The target is subunit 7 of the cytochrome b-c1 complex from flowering plants (Mesangiospermae), part of the mitochondrial respiratory chain.

Target sequence: MAIMDSILKFMVDPKKNWFAAQHMKTLSKRLRKYGLRYDDLYDPYYDLDIKEALARLPREVVDARIQRLKRAHDLSMKHEYLSSDMQAMQTPFRYYLQDMLALVKRERAEREALGALPLYQRTIP

The site is largely helical, mixing aromatic and aliphatic side chains with several basic ones. A 66-residue minibinder starts out facing it with its first two helices.

Starting binder: SLFDKLLLEFADDMFEVAVEFGDSEEDVYIVFAFYMISAGLNERLREAIRERYEKYKEEFRRKRRQ

In silico complex, binder last:
């Protein structure tokens, strides 16, 4: 709880409003360098709800995500970035996964609230 | 993984902001706290973030001694 208290105190301090703005600026800058979108950072390896949400999205959206990740991985391996012109064309905050992920999580919560009985088969790792 | 590398790159970017524009060491600590929460239970990421915290904390102190 001490860490959360420190973050909360930081968030309400009017002299620290620059931190949130710098965070978004830094996030945008780094995402543009690799040609990534914010939603590309949701890792299905660590969260089955993300895996489920991705499985529900249109194929073309998922394919585009895969191509952005392949390009970013290649750039990272080579210690390179997109050209300045390419960085300017990026749309890092064009979200595509968050609504579906919220729906998947809501459905899970409803299932657990309505049927908290032991299951003989698992649906998660 | 790529995601782990990106998280650490974001952490470096934000630590640099805290060193450059922070009012006190508390600003460096807040970046550390934020990324420790983001790392969750991933021990490798947590260790990497701790190493960065010590580095940037010392860098902050060094800049203020001038």

Helix 1 runs from target Ala72 and His73, past Leu41 and Arg30, to Trp18, while helix 2 lies near target Phe10, Phe19 and His23. All structures and binding effects here are computed predictions, and none comes from a laboratory measurement.

## Candidate 1: G22V

The binder bearing G22V is predicted to outperform the starting design by a wide margin. Gly22, in the loop after helix 1, only grazes target Trp18, and valine has no steady contact. The pose shifts, though, bringing binder Phe3, Leu7 and Val17 against target Tyr42, Leu41 and Thr26, respectively. The benefit may be indirect, with valine restricting a flexible loop. This becomes the running best.

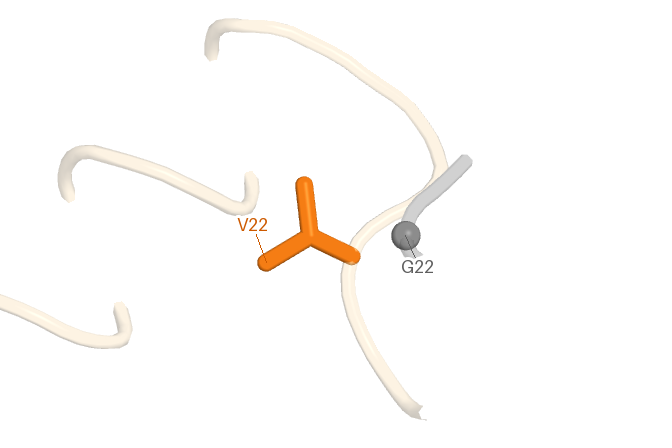
G22V, with the old binder overlaid on the new pose and no target residue near enough to draw; close-ups show old side chains in gray, new ones in orange and target residues in blue. Throughout, dashed lines are the polar contacts of just the one model drawn; a bond that most other predictions lack is treated as absent in the text.

## Candidate 2: E9D, Y29F, F34I, L41N

Together, E9D, Y29F, F34I and L41N are likely very detrimental to binding. Asp9 preserves the salt bridge to target Arg30, but in helix 2, Phe29 loses target Ile3, and Ile34 only brushes target His23, where phenylalanine also covered Phe19 and Ala20. Loop residue Asn41 gives up target Leu101, Ala102 and Lys105. Lost nonpolar packing is a plausible cause, and all four mutations are dropped.

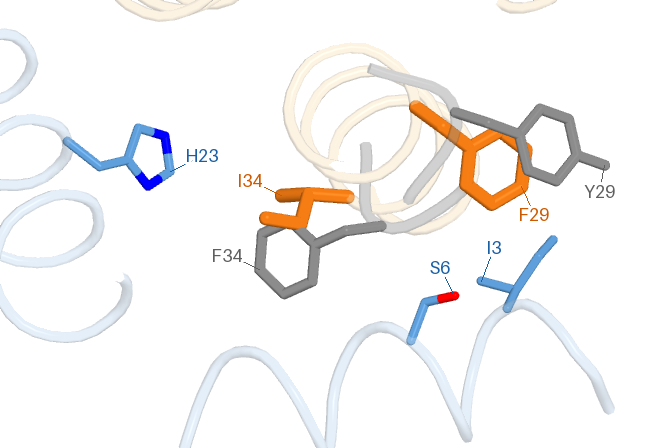
F34I and Y29F near target Ile3, Ser6 and His23, with the old binder overlaid on the new pose.

## Candidate 3: D27Y

The D27Y variant's predicted grip on the target is much looser than before. Asp27, in helix 2, makes marginal contact with target Lys16, and tyrosine finds no steady partner. The binder shifts and loses the three contacts gained with G22V, which may matter more than the local change. The running best stays.

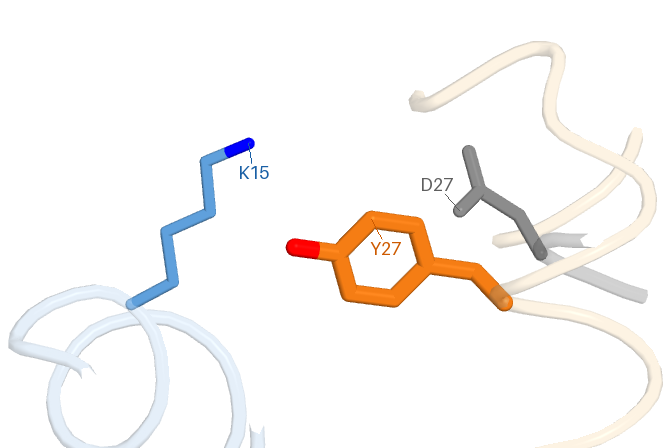
D27Y beside target Lys15, with the old binder overlaid on the new pose.

## Candidate 4: F10E

Introduced into the binder, F10E severely compromises predicted affinity. Phe10, midway along helix 1, sits against target Leu27, Arg30, Leu31 and Leu41, whereas the glutamate variant has no reliable pose. Burying a carboxylate among leucines probably costs too much, even with an arginine nearby. F10E is discarded.

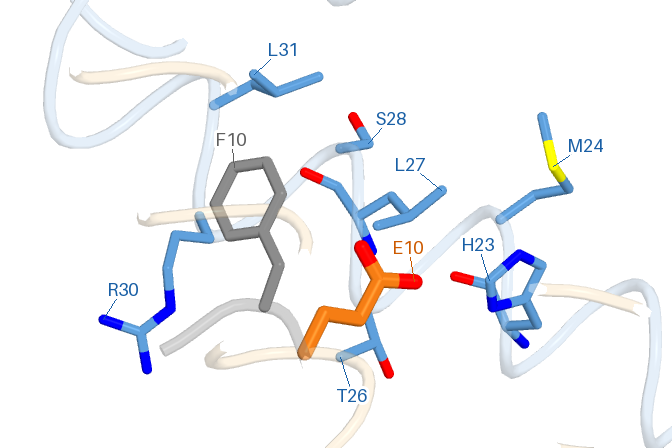
F10E among target Leu27, Arg30 and Leu31, with the variant overlaid on the earlier pose.

## Candidate 5: D27Y, F34Y

Following D27Y and F34Y, predicted affinity increases over the running best. In a shifted pose, Tyr27 rests on target Phe10 and Phe19. Tyr34 keeps target His23 and exchanges Phe19 and Ala20 for Leu8, Met11 and Val12. Since D27Y alone does badly, Tyr34 seems to permit an arrangement in which both rings find nonpolar surface, although F34Y is not tested alone. Both mutations carry forward.

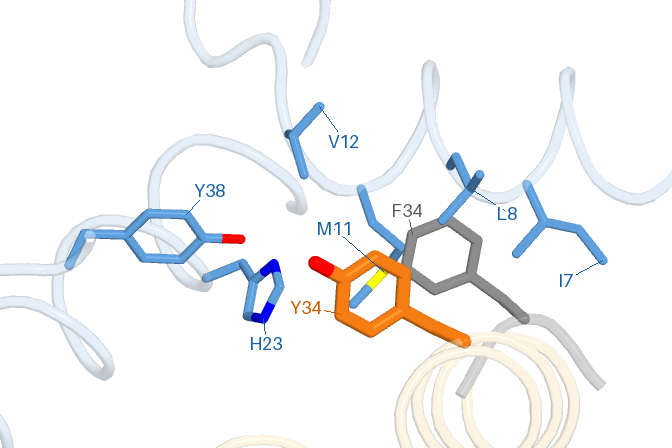
F34Y near target Leu8, Met11, Val12 and His23, with the old binder overlaid on the new pose.

## Candidate 6: F3L, Y34D

The binder bearing F3L and Y34D is expected to fall far short of the running best. Leu3, early in helix 1, retains target Leu41 and Asp43 but no longer reaches Leu69. Asp34 replaces the tyrosine's broad packing with a hydrogen bond to target Ser6, probably poor compensation for the lost ring. Either mutation could contribute, and neither is kept.

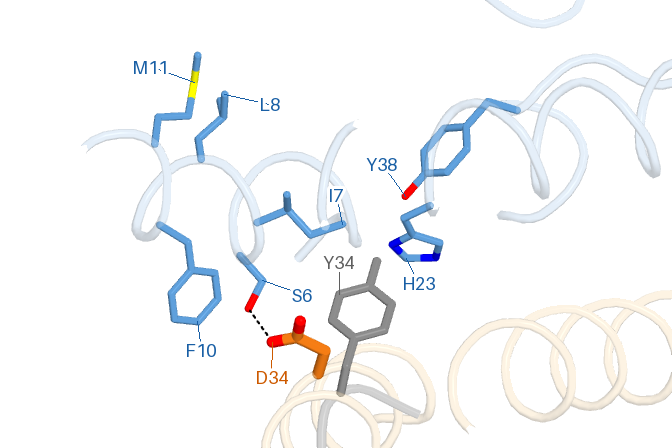
Y34D with target Ser6, Leu8, Met11 and His23.

## Candidate 7: F10M, V17A, F21E, S24E

Relative to the running best, F10M, V17A, F21E and S24E are likely beneficial as a set. The pose moves, and flexible Met10 keeps target Leu27 and Arg30 while trading Leu31 and Leu41 for His23 and Thr26. The smaller Ala17 holds target Trp18 and Gln22 but loses Phe19.

Glu21 hydrogen-bonds to target Trp18, where phenylalanine used to pack, and loop position 24, previously without a partner, forms a salt bridge to target Lys15. Binder Lys5 also gains hydrogen bonds to target His79 and the Ser76 backbone. Better polar pairing may explain the gain, but no single mutation can be credited. All four join the running best.

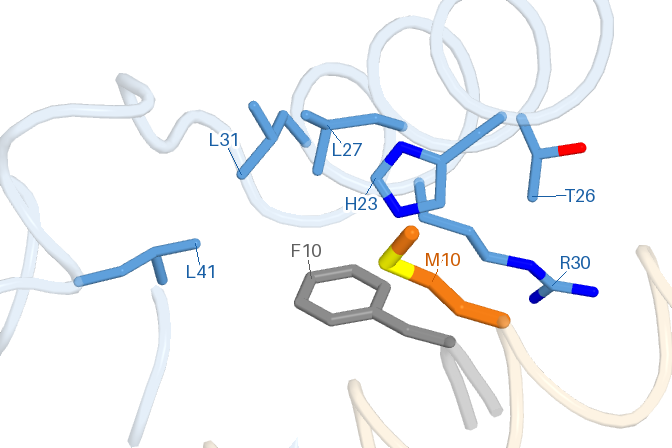
F10M with target His23, Thr26, Leu27, Arg30, Leu31 and Leu41.

## Candidate 8: I30L

The I30L variant's modelled grip is about as tight as before. Ile30, in helix 2, touches target Phe10, Lys15 and Phe19, while leucine keeps only Phe19. That ring contact may be enough here. The running best retains isoleucine.

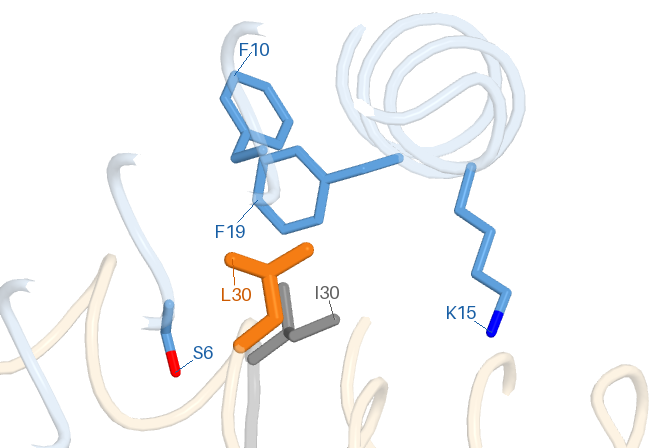
I30L with target Ser6, Phe10, Lys15 and Phe19.

## Candidate 9: L2D, K5E, L6E, A17L

Introducing L2D, K5E, L6E and A17L gives a sharply reduced predicted affinity, and no dependable pose. In the running best, Leu2 lies on target Tyr34, Ala72, His73 and Ser76, and Leu6 on target Arg30, Tyr34 and Leu41. Carboxylates probably suit neither patch. Glu5 also removes the lysine that bonds to target Ser76 and His79, and Leu17 adds bulk beside target Trp18. The set is dropped.

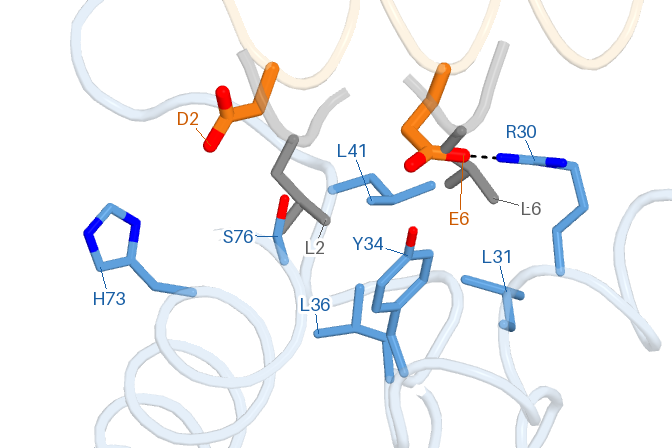
L6E and L2D near target Tyr34, Leu41, His73 and Ser76.

## Candidate 10: L2T, L6Y, A18I, E26Y

Computed affinity decreases steeply following L2T, L6Y, A18I and E26Y. The complex cannot be placed with confidence, so only the old contacts offer clues. Thr2 is shorter and Tyr6 bulkier than the leucines flanking target Tyr34, Ile18 may crowd target Trp18, and Tyr26 cannot keep the salt bridge to target Lys15. None is retained.

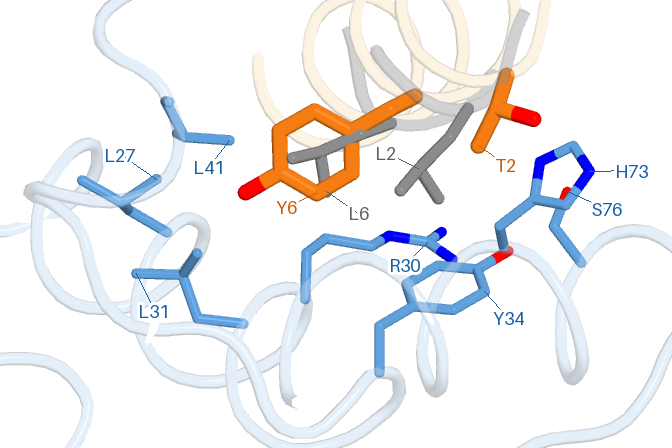
L6Y and L2T near target Arg30, Tyr34, Leu41 and His73.

## Candidate 11: E9M, M10Y, A17V, E24Y

The binder bearing E9M, M10Y, A17V and E24Y is predicted to do much worse than the running best, and its pose is uncertain. Glu9 pairs with target Arg30 and hydrogen-bonds to target Tyr34 and Tyr81, a network methionine cannot reproduce. Tyr24 likewise forfeits the charge pair with target Lys15. These losses seem likelier culprits than size at positions 10 and 17, where earlier designs accommodate phenylalanine and valine. The running best stands.

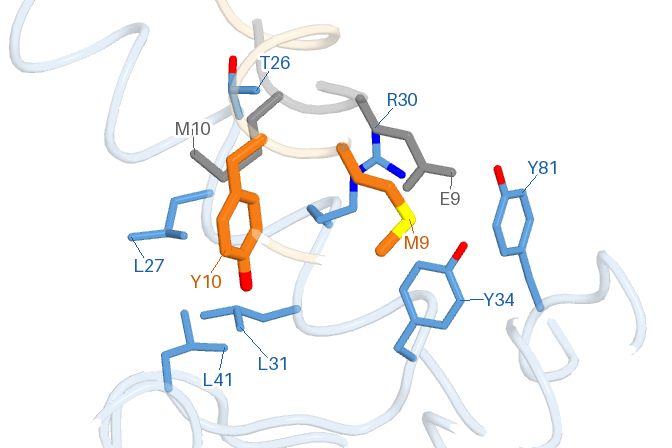
M10Y and E9M near target Leu27, Arg30, Tyr34 and Tyr81.

## Candidate 12: M36L

M36L is likely neutral for binding the target. Neither side chain at this helix 2 position makes steady contact with it, which fits the indifference to a conservative swap. Met36 stays.

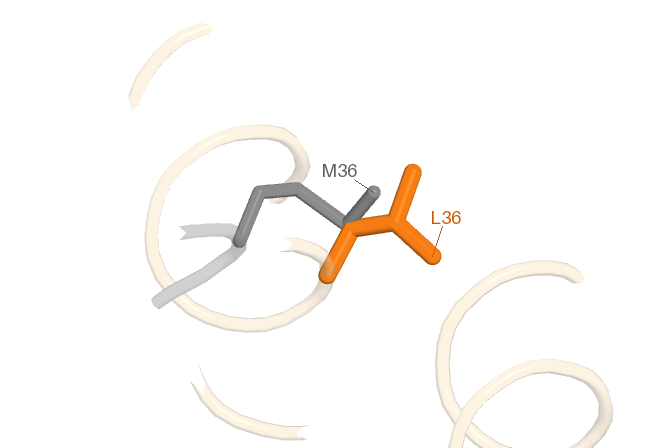
M36L, with no target residue close enough to draw.

## Candidate 13: K5G, M10T, M14Y, V31S

With K5G, M10T, M14Y and V31S, the predicted grip is far looser, and no convincing pose emerges. Gly5 removes the lysine's hydrogen bonds, and Thr10 shortens the side chain facing target Leu27. Tyr14 puts a rigid ring where methionine fits among target Phe19, Gln22, His23 and Thr26, while Ser31 replaces valine's nonpolar contact with target Phe19. Any of these could hurt, and all are discarded.

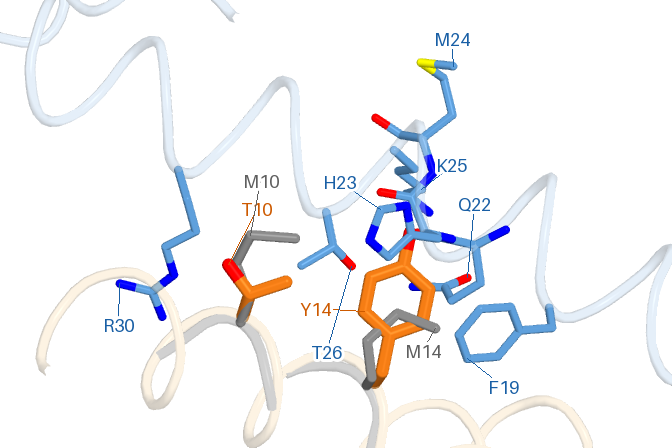
M14Y and M10T near target Phe19, Gln22, His23 and Thr26, with the variant overlaid on the earlier pose.

## Candidate 14: L2N, E24T

Introduced together, L2N and E24T compromise predicted affinity. Asn2 hydrogen-bonds to target His73 but gives up leucine's packing, and Thr24 loses the salt bridge to target Lys15. The new bond apparently cannot offset these losses, so the running best is unchanged.

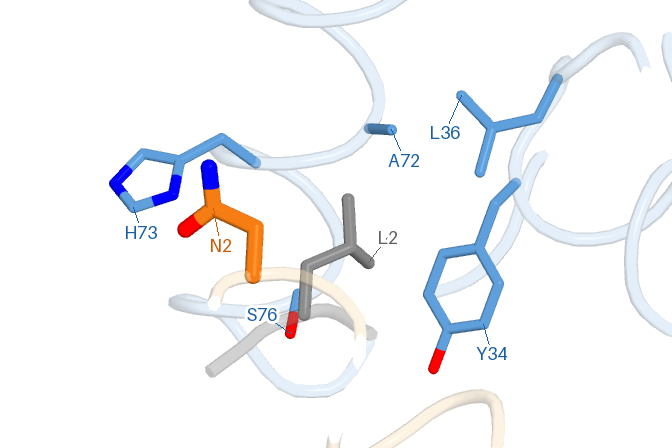
L2N with target Tyr34, Ala72, His73 and Ser76.

## Candidate 15: K5H, D13L, I30L, Y35V

Following K5H, D13L, I30L and Y35V, expected affinity falls heavily, leaving no trustworthy pose. I30L is neutral alone, and Tyr35 only skims target His23. Suspicion therefore falls on Leu13, which removes the aspartate bridging target Lys29 and Arg30, and on His5, which has less reach than lysine. Nothing carries forward.

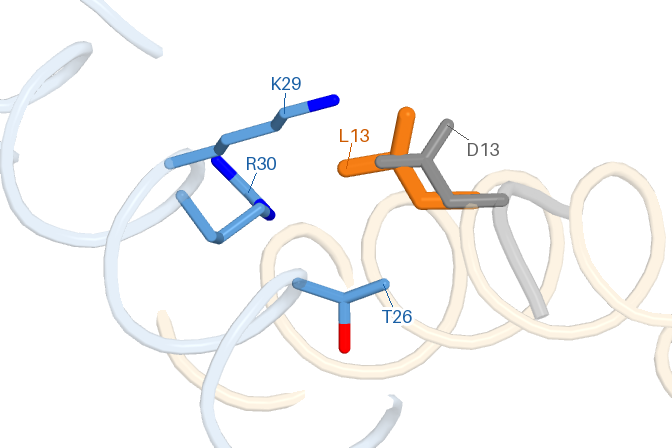
D13L with target Thr26, Lys29 and Arg30.

## Candidate 16: R62E

The binder bearing R62E is predicted to perform much like the running best. Position 62, in helix 3, has no steady target contact with either residue, which probably explains why reversing its charge matters little. Arg62 stays.

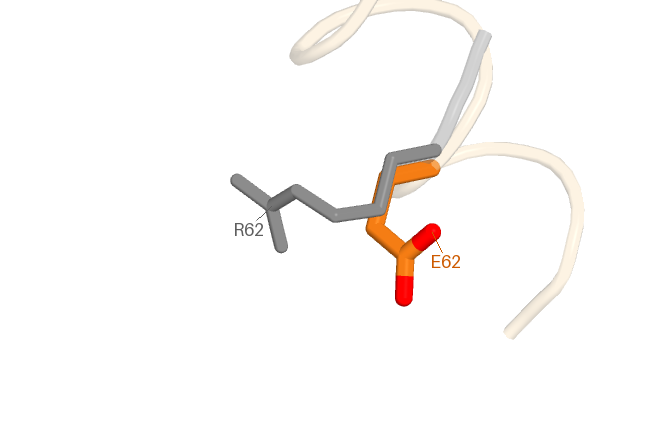
R62E, with no target residue within drawing range.

## Candidate 17: E9N, D13N, E26P, Y27W

E9N, D13N, E26P and Y27W are likely highly detrimental to binding, and the variant's pose is unresolved. The asparagines neutralize both acids facing target Arg30. Pro26 removes a salt bridge to target Lys15 and may distort helix 2, while Trp27 enlarges a ring lying against target Lys15 and Trp18. Their effects cannot be separated, and the set is dropped.

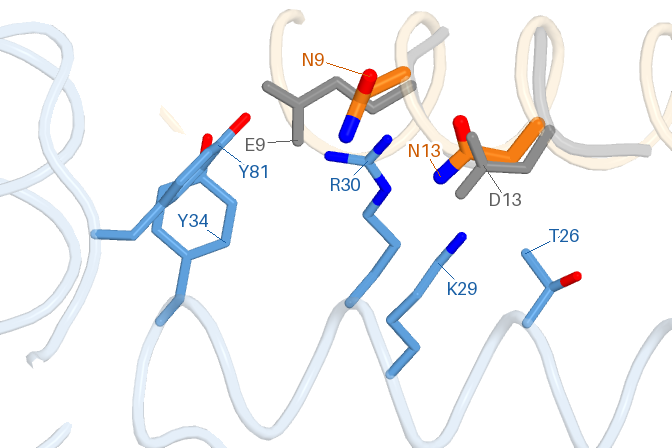
D13N and E9N near target Lys29, Arg30, Tyr34 and Tyr81, with the variant overlaid on the earlier pose.

## The overall best and what the target favors

Candidate 7 is the overall best, carrying F10M, V17A, F21E, G22V, S24E, D27Y and F34Y. It is predicted to bind far better than the starting design, with a confidently modelled interface.

Final binder: SLFDKLLLEMADDMFEAAVEEVDEEEYVYIVFAYYMISAGLNERLREAIRERYEKYKEEFRRKRRQ

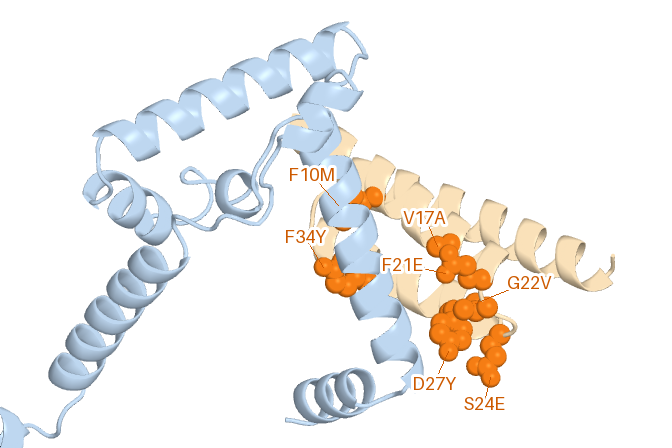
The final complex, with the target in pale blue, the binder in pale orange and side chains that differ from the start as orange spheres.

The predictions favor a nonpolar face on binder helix 1: Leu2, Phe3 and Leu6 toward target Tyr34, Leu41, Leu69 and His73, methionine or phenylalanine at 10 against target Leu27, and Met14 against target Phe19. Alanines at 17 and 18 fit beside target Trp18, and valine is preferred to glycine at loop position 22. On helix 2, they favor tyrosines at 27 and 34 together, with aliphatic residues at 30 and 31 covering target Phe19.

Around that core, they favor matched polar groups: binder Glu9 and Asp13 for target Arg30 and Lys29, Glu24 and Glu26 for target Lys15, Glu21 for target Trp18, and Lys5 for target Ser76 and His79. Most of these preferences rest on grouped mutations, so their individual weights are uncertain.

The clearest things to avoid are glutamate at binder position 10 and Tyr27 without Tyr34. The predictions also disfavor combinations that make the nonpolar anchors polar or strip away the acids facing the target's basic residues.